The target is an Activator of Hsp90 ATPase homologue 1/2-like C-terminal domain-containing protein.

Target sequence: MKDVIIKERILNHPIDKVWNAITNAKEISTWFIEADFKAEKGYQYTFNASGGECSPIKGEVKRANPYTLVYSWIVTENPLETTVKWVLEEVEEGTKLYLEHSGISGYKGETAVEMFNSFNGGWDNCISGLTDYLKQMIHAG

Starting nanobody, numbered sequentially along the chain: QVQLQESGGGLVQAGGSLRLSCAVSGIIFSIQAGYWYRQAPGKQRELVAIIDILGLFKYADSAKGRFTISRDNTKNTVYLQMDNLKPEDTAVYYCNARIALVDYWGQGTQVTVSS

Computed backbone of the complex, before any changes:
Amino acid sequence: MKDVIIKERILNHPIDKVWNAITNAKEISTWFIEADFKAEKGYQYTFNASGGECSPIKGEVKRANPYTLVYSWIVTENPLETTVKWVLEEVEEGTKLYLEHSGISGYKGETAVEMFNSFNGGWDNCISGLTDYLKQMIHAG
Amino acid sequence: QVQLQESGGGLVQAGGSLRLSCAVSGIIFSIQAGYWYRQAPGKQRELVAIIDILGLFKYADSAKGRFTISRDNTKNTVYLQMDNLKPEDTAVYYCNARIALVDYWGQGTQVTVSS
């Protein structure tokens, strides 16, 4: 039973632009999911907080030092604490992005397989959305 | 301009199946969430199903076990597979897509289920 999703991508954008896109609540809300989020250790965040018809995602920021972001990840209608980790590294072409979502095998039975497959495809969609956002990003002074 | 084009509606016998499609064009951001609503004659519009950017979903009680929402981001399309259709599923079905926090609506597609 698979437990960990890993995605890696080279983004042709400066590391601070990528970091702001994944840590700033207004930016996250534009390209990903409406977010109550601060990149501060201990912050209790919510994705889909203001009226989502899908289950809100809740968790706690465990680490938020440039350029590592770790938070717990709980889908409230099917609760299980999993972990999402983002690591950014400056490279010649821009930014190397590493995304890890672990703990998924903790779901029981067929649910674990279904959740793994759904998140695996979902994180691909997420990274594509981030890429599209960065191309169209409006400067924030 | 953002446009939503629904297709796949029509007339079907009870017990049959239809697959609705909602193709989204004119967007520069990804679809955050896709929705299907329906409105039967003389009734209020009701939510049928939701799918978000991560592929998480939710169904109305009336749709559970018979309908499946899905999405294909390479085509910017949201689908509703409707199986074991009943006459009470007769309605105009509307697609809604949330993109960069803005909701866009299609014009609807008629689904008619004959007994």
């Amino acid at each position: 039973m698979k437990d960990v999703i890993i995605k890696e991508r080279i983004l042709n954008h400066p590391i601070d632009k990528v970091w702001n896109a994944i840590t700033n609540a207004k930016e996250i809300s534009t390209w990903f999911i409406e977010a109550d989020f601060k990149a501060e250790k201990g912050y209790q965040y919510t994705f889909n907080a203001s009226g989502g018809e899908c289950s809100p995602i809740k968790g706690e920021v465990k680490r938020a030092n440039p350029y590592t972001l770790v938070y717990s990840w709980i889908v409230t209608e099917n609760p299980l604490e999993t972990t999402v980790k983002w690591v950014l590294e400056e490279v010649e072409e821009g930014t190397k992005l590493y995304l890890e979502h672990s703990g998924i095998s903790g779901y029981k039975g067929e649910t674990a397989v279904e959740m793994f497959n759904s998140f695996n495809g979902g994180w691909d969609n997420c990274i594509s959305g981030l890429t599209d956002y960065l191309k169209q990003m409006i400067h924030a002074g | 301009q953002v446009q939503l084009q629904e297709s796949g509606g029509g007339l079907v016998q009870a017990g049959g199946s239809l697959r609705l499609s909602c193709a989204v064009s004119g967007i520069i951001f990804s679809i955050q969430a896709g929705y299907w609503y329906r409105q039967a004659p003389g009734k209020q519009r009701e939510l049928v199903a939701i799918i978000d950017i991560l592929g998480l979903f939710k169904y109305a009680d009336s749709a559970k076990g018979r309908f499946t929402i899905s999405r294909d981001n390479t085509k910017n399309t949201v689908y509703l597979q409707m199986d074991n259709l009943k006459p009470e599923d007769t309605a105009v079905y509307y697609c809604n897509a949330r993109i960069a926090l803005v909701d866009y609506w299609g014009q609807g597609t008629q689904v008619t289920v004959s007994s």

All structures and changes in binding described here are computational predictions, not experimental observations.

## Step 1: Position 53

Ile53Arg, in the nanobody's CDR2, is predicted to bind better. Isoleucine lies against target Phe32, Ile33 and Asn125. Arginine keeps the Phe32 contact, reaches Cys126 and hydrogen-bonds to the backbone of Trp31. Binder Arg98 also gains a salt bridge to target Glu53, so the benefit may be partly indirect. This variant becomes the parent sequence, on which further mutations are made.

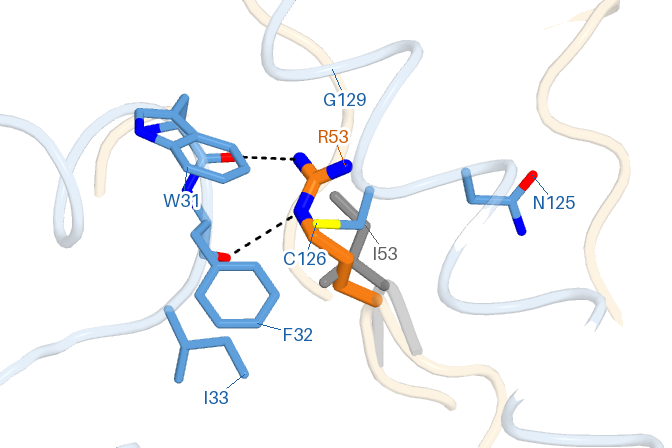
Ile53Arg near target Trp31, Phe32 and Asn125, with the old side chain gray, the new one orange and target residues blue. Each close-up shows one of several predicted models, with close polar atoms joined by dashes; some don't hold up in repeat predictions, and the text doesn't count them.

## Step 2: Positions 30 and 54

Ser30Lys with Leu54Met is disfavored by the calculation. In CDR1, lysine replaces a marginal contact with a salt bridge to target Asp132, while in CDR2 methionine adds target Phe119 to leucine's contacts. However, the binder loses its Arg98 salt bridge and the hydrogen bond from Asn73 to target Asn125. Neither mutation can be blamed individually, and the pair is dropped.

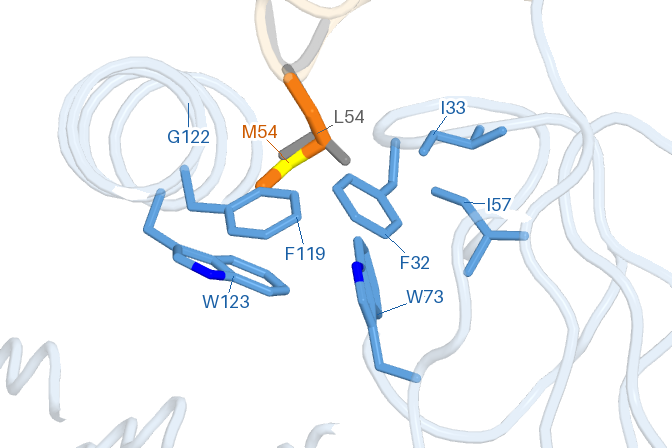
Leu54Met among target Phe32, Trp73, Phe119 and Trp123.

## Step 3: Positions 54 and 55

With Leu54Met and Gly55Met, the modelled interaction gets stronger. Met54 sits among target Phe32, Trp73, Phe119, Gly122 and Trp123, a largely aromatic pocket suited to a flexible, nonpolar side chain. Where Gly55 only grazes target Ser118, Met55 makes a backbone hydrogen bond to it and covers Gly121 and Gly122. Glycines leave a helix surface exposed, which plausibly gives methionine room to lie flat. The credit belongs to the pair, and both join the parent sequence.

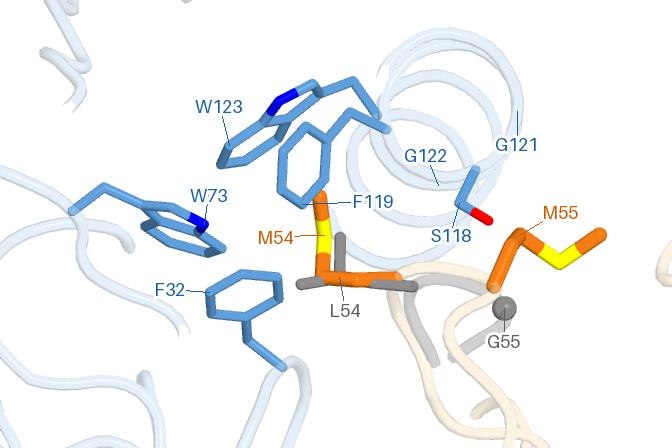
Leu54Met and Gly55Met beside target Trp73, Ser118, Phe119, Gly121 and Gly122.

## Step 4: Positions 29 and 35

Phe29Pro with Tyr35Met, both in CDR1, gives a large predicted loss. Phenylalanine rests on target Thr30, Tyr133 and Gln136, whereas proline hardly reaches the surface. Met35 still touches target Ser50 but lacks tyrosine's hydrogen bond to that backbone and its contact with Glu53. Either lost ring could matter, and neither mutation is kept.

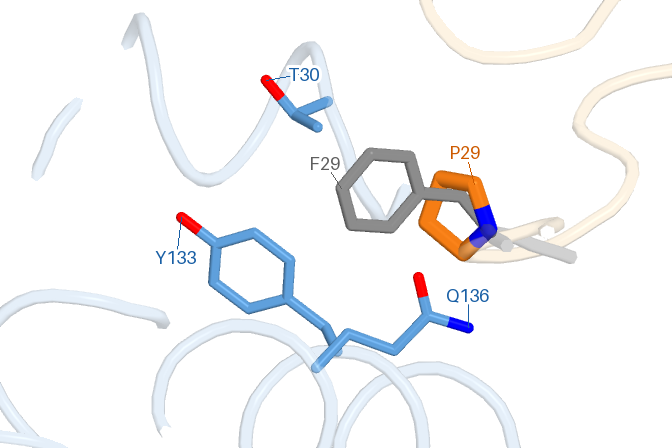
Phe29Pro beside target Thr30, Tyr133 and Gln136.

## Step 5: Position 53

Arg53Ile, a return to the starting residue, is favored by the calculation. Arginine's side-chain hydrogen bonds disappear, but isoleucine retains the packing against target Phe32, Ile33 and Asn125 and the backbone hydrogen bond to Asn125. Binder Lys58 gains a hydrogen bond to the backbone of target Glu53.

The preference is opposite to that in step 1, perhaps because the two neighboring methionines change how the loop sits. The parent sequence now carries only Leu54Met and Gly55Met.

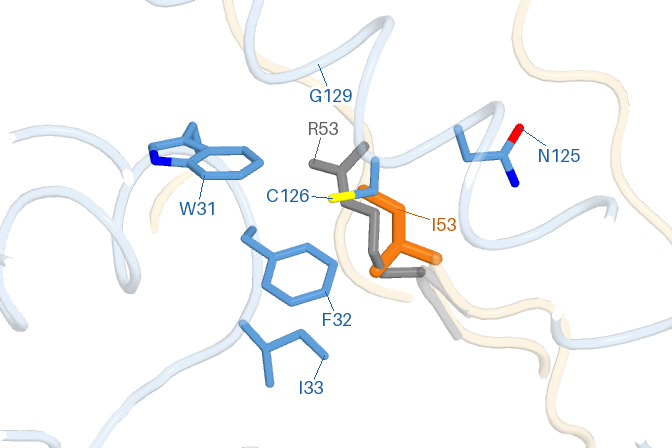
Arg53Ile near target Trp31, Phe32, Ile33 and Asn125.

## Step 6: Position 101

Leu101Gln, in CDR3, leaves predicted binding about the same. Leucine touches target Ser29 and Glu34, and glutamine keeps only Ser29. This polar patch seems to have little need of a hydrophobic partner. Leu101 stays.

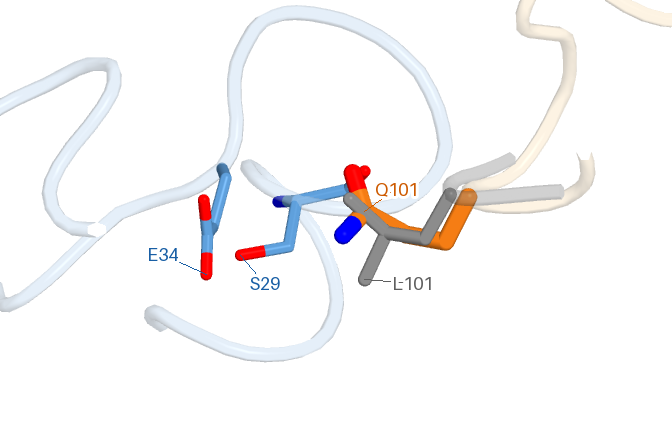
Leu101Gln beside target Ser29 and Glu34.

## Step 7: Position 54

Met54Tyr is expected to hurt badly. Tyrosine touches the same five target residues as methionine and even adds hydrogen bonds to target His101 and Trp123, so the contacts alone do not explain the result. A rigid ring may strain the pocket, or burying its hydroxyl may cost more than those bonds repay. The parent sequence keeps Met54.

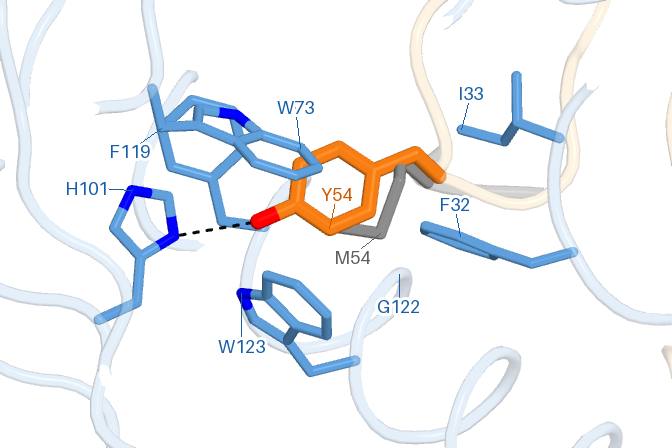
Met54Tyr among target Phe32, Trp73, His101, Phe119 and Trp123.

## Step 8: Position 32

Gln32Asn, in CDR1, weakens the modelled interaction. Glutamine hydrogen-bonds to the backbone of target Ser29 and leans on Phe32. Asparagine, one carbon shorter, bonds to the Phe32 backbone instead, and the salt bridge between binder Arg98 and target Glu34 is lost. The amide's reach appears to matter, and Gln32 is retained.

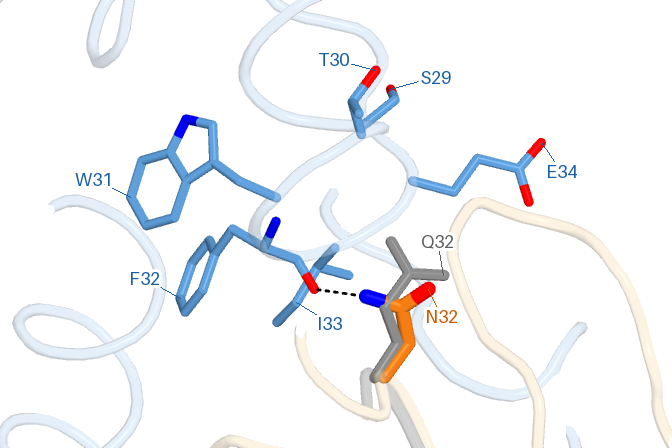
Gln32Asn along target residues Ser29 to Glu34.

## Step 9: Positions 55 and 58

Met55Phe with Lys58Ser is predicted to bind far worse. Phe55 extends to target Asn125 but lacks the backbone hydrogen bond to Ser118. Serine, short and uncharged, loses lysine's salt bridge to target Glu77 and its hydrogen bond to the Glu53 backbone. This step cannot separate the two CDR2 mutations, and both are discarded.

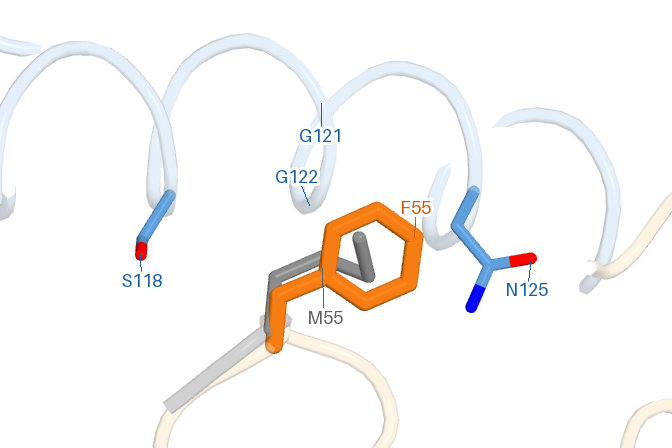
Met55Phe beside target Ser118, Gly121, Gly122 and Asn125.

## Step 10: Position 53

The calculation strongly disfavors Ile53His. Histidine keeps the contacts with target Phe32 and Ile33 and the backbone hydrogen bond to Asn125, but no longer packs against Asn125. Isoleucine and arginine both offer aliphatic carbon here, which a flat, polar ring may replace poorly. Ile53 remains.

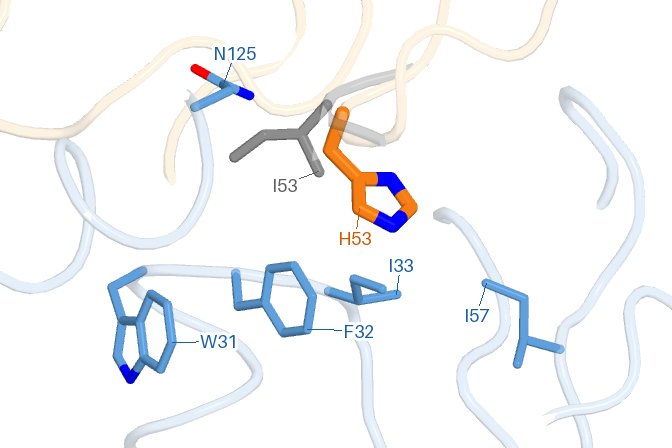
Ile53His near target Phe32, Ile33 and Asn125.

## Step 11: Position 57

Phe57Arg, in CDR2, makes little predicted difference. Phenylalanine rests against target Glu114, while arginine merely brushes Ser118 and forms no salt bridge with the glutamate. The contact looks dispensable, but the parent sequence is left unchanged.

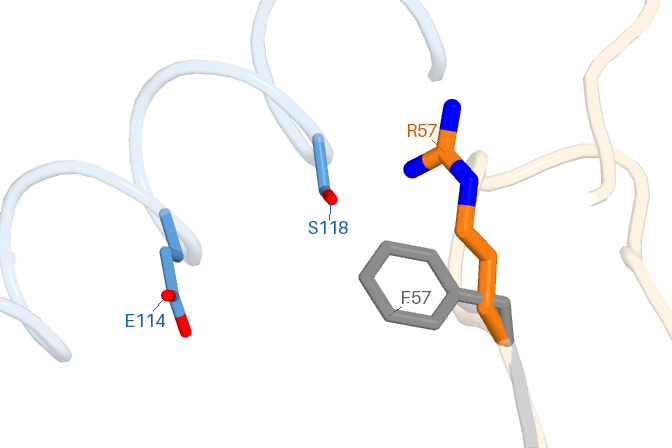
Phe57Arg near target Glu114 and Ser118.

## Step 12: Positions 52 and 55

Asp52Gly with Met55Phe brings a predicted loss. Asp52, in CDR2, only skims target Cys54, and glycine makes no lasting contact. Phe55 preserves methionine's contacts and adds target Asn125, while binder Ile53 stops packing against that residue. Crowding is possible, as is a looser loop from the glycine. The pair is set aside.

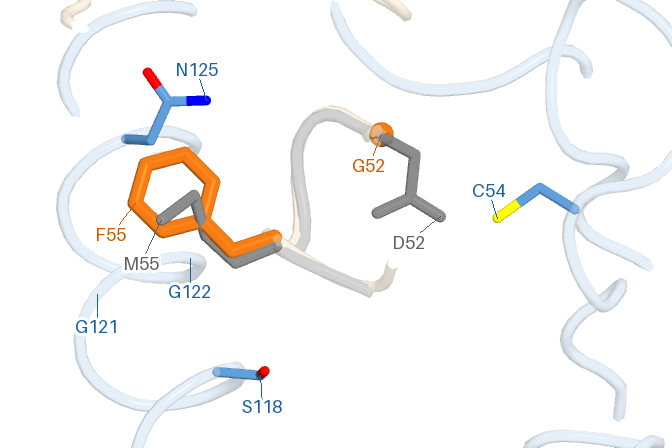
Met55Phe and Asp52Gly near target Cys54, Ser118, Gly122 and Asn125.

## Step 13: Position 35

Tyr35Val is expected neither to help nor to hurt appreciably. Tyrosine touches target Glu53, whereas the smaller valine has no steady partner. That tolerance casts suspicion on Phe29Pro in step 4, although both the replacement and the parent sequence differed there. Tyr35 is kept.

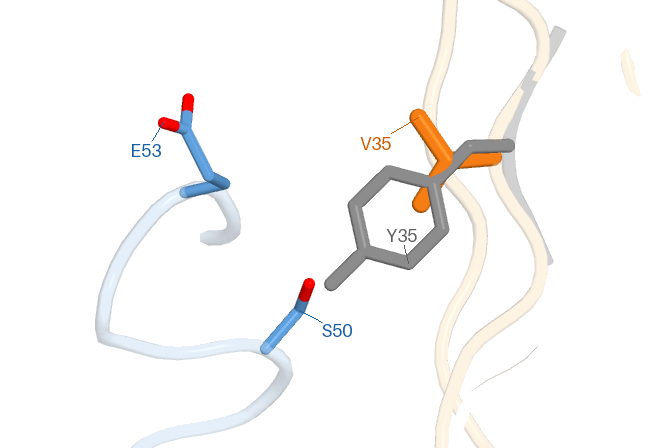
Tyr35Val near target Ser50 and Glu53.

## Step 14: Position 50

With Ile50Val, in CDR2, the modelled interaction is essentially unchanged. Both branched, nonpolar side chains touch target Cys54, and valine also meets Glu53. The salt bridge from binder Arg98 to target Glu34 disappears without evident cost, so it probably does not explain step 8 by itself. Ile50 stays.

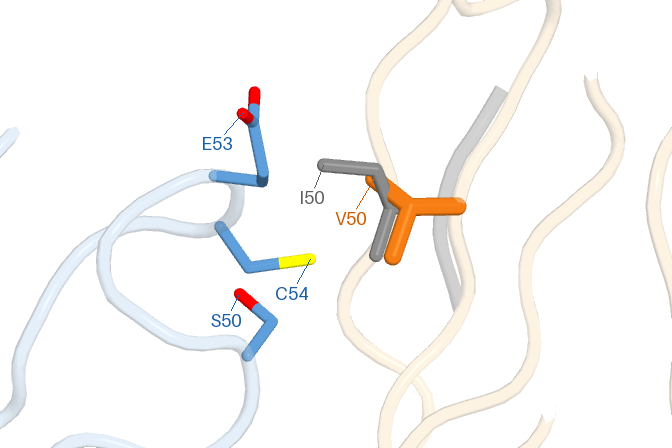
Ile50Val beside target Ser50, Glu53 and Cys54.

## Step 15: Position 55

Met55Phe on its own makes the modelled interaction much weaker. Phenylalanine keeps the backbone hydrogen bond to target Ser118 but trades contact with Gly122 for Asn125. All three variants carrying Phe55 reach Asn125 and are predicted to bind worse, suggesting that the ring fits this helix less well than a flexible chain. Met55 is retained.

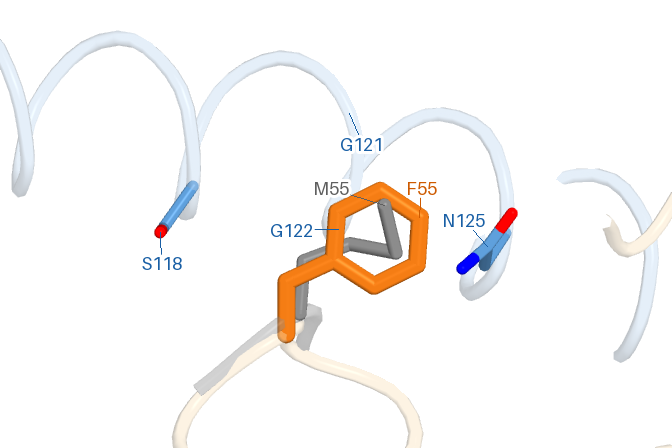
Met55Phe against target Ser118, Gly121, Gly122 and Asn125.

## What the predictions favor

The best design is the parent sequence from step 5. It differs from the start only by Leu54Met and Gly55Met, and is predicted to bind far better, with a confidently modelled interface.

Final sequence: QVQLQESGGGLVQAGGSLRLSCAVSGIIFSIQAGYWYRQAPGKQRELVAIIDIMMLFKYADSAKGRFTISRDNTKNTVYLQMDNLKPEDTAVYYCNARIALVDYWGQGTQVTVSS

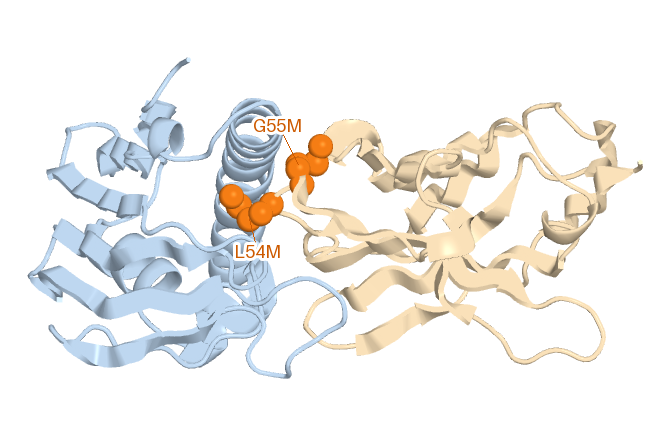
The final complex, with the target pale blue, the binder pale orange and the side chains of Leu54Met and Gly55Met as orange spheres.

The predictions favor an interface centered on binder positions 53 to 55. Methionine at 54 suits the target's aromatic pocket, and methionine at 55 covers the helix at Ser118, Gly121 and Gly122. Alongside them, isoleucine is preferred at 53, against target Phe32, Ile33 and Asn125.

In CDR1, binder Gln32 supplies an amide long enough to reach the target's Ser29 backbone. Binder Phe29, against target Tyr133, and Lys58, paired with target Glu77, seem worth preserving, although neither was mutated alone. Binder positions 35, 50, 57 and 101 each tolerate the one substitution tested there singly.

The clearest thing to avoid is a ring in the central stretch: histidine at 53, tyrosine at 54 and phenylalanine at 55 each bring a large predicted loss, even where they add hydrogen bonds or new contacts.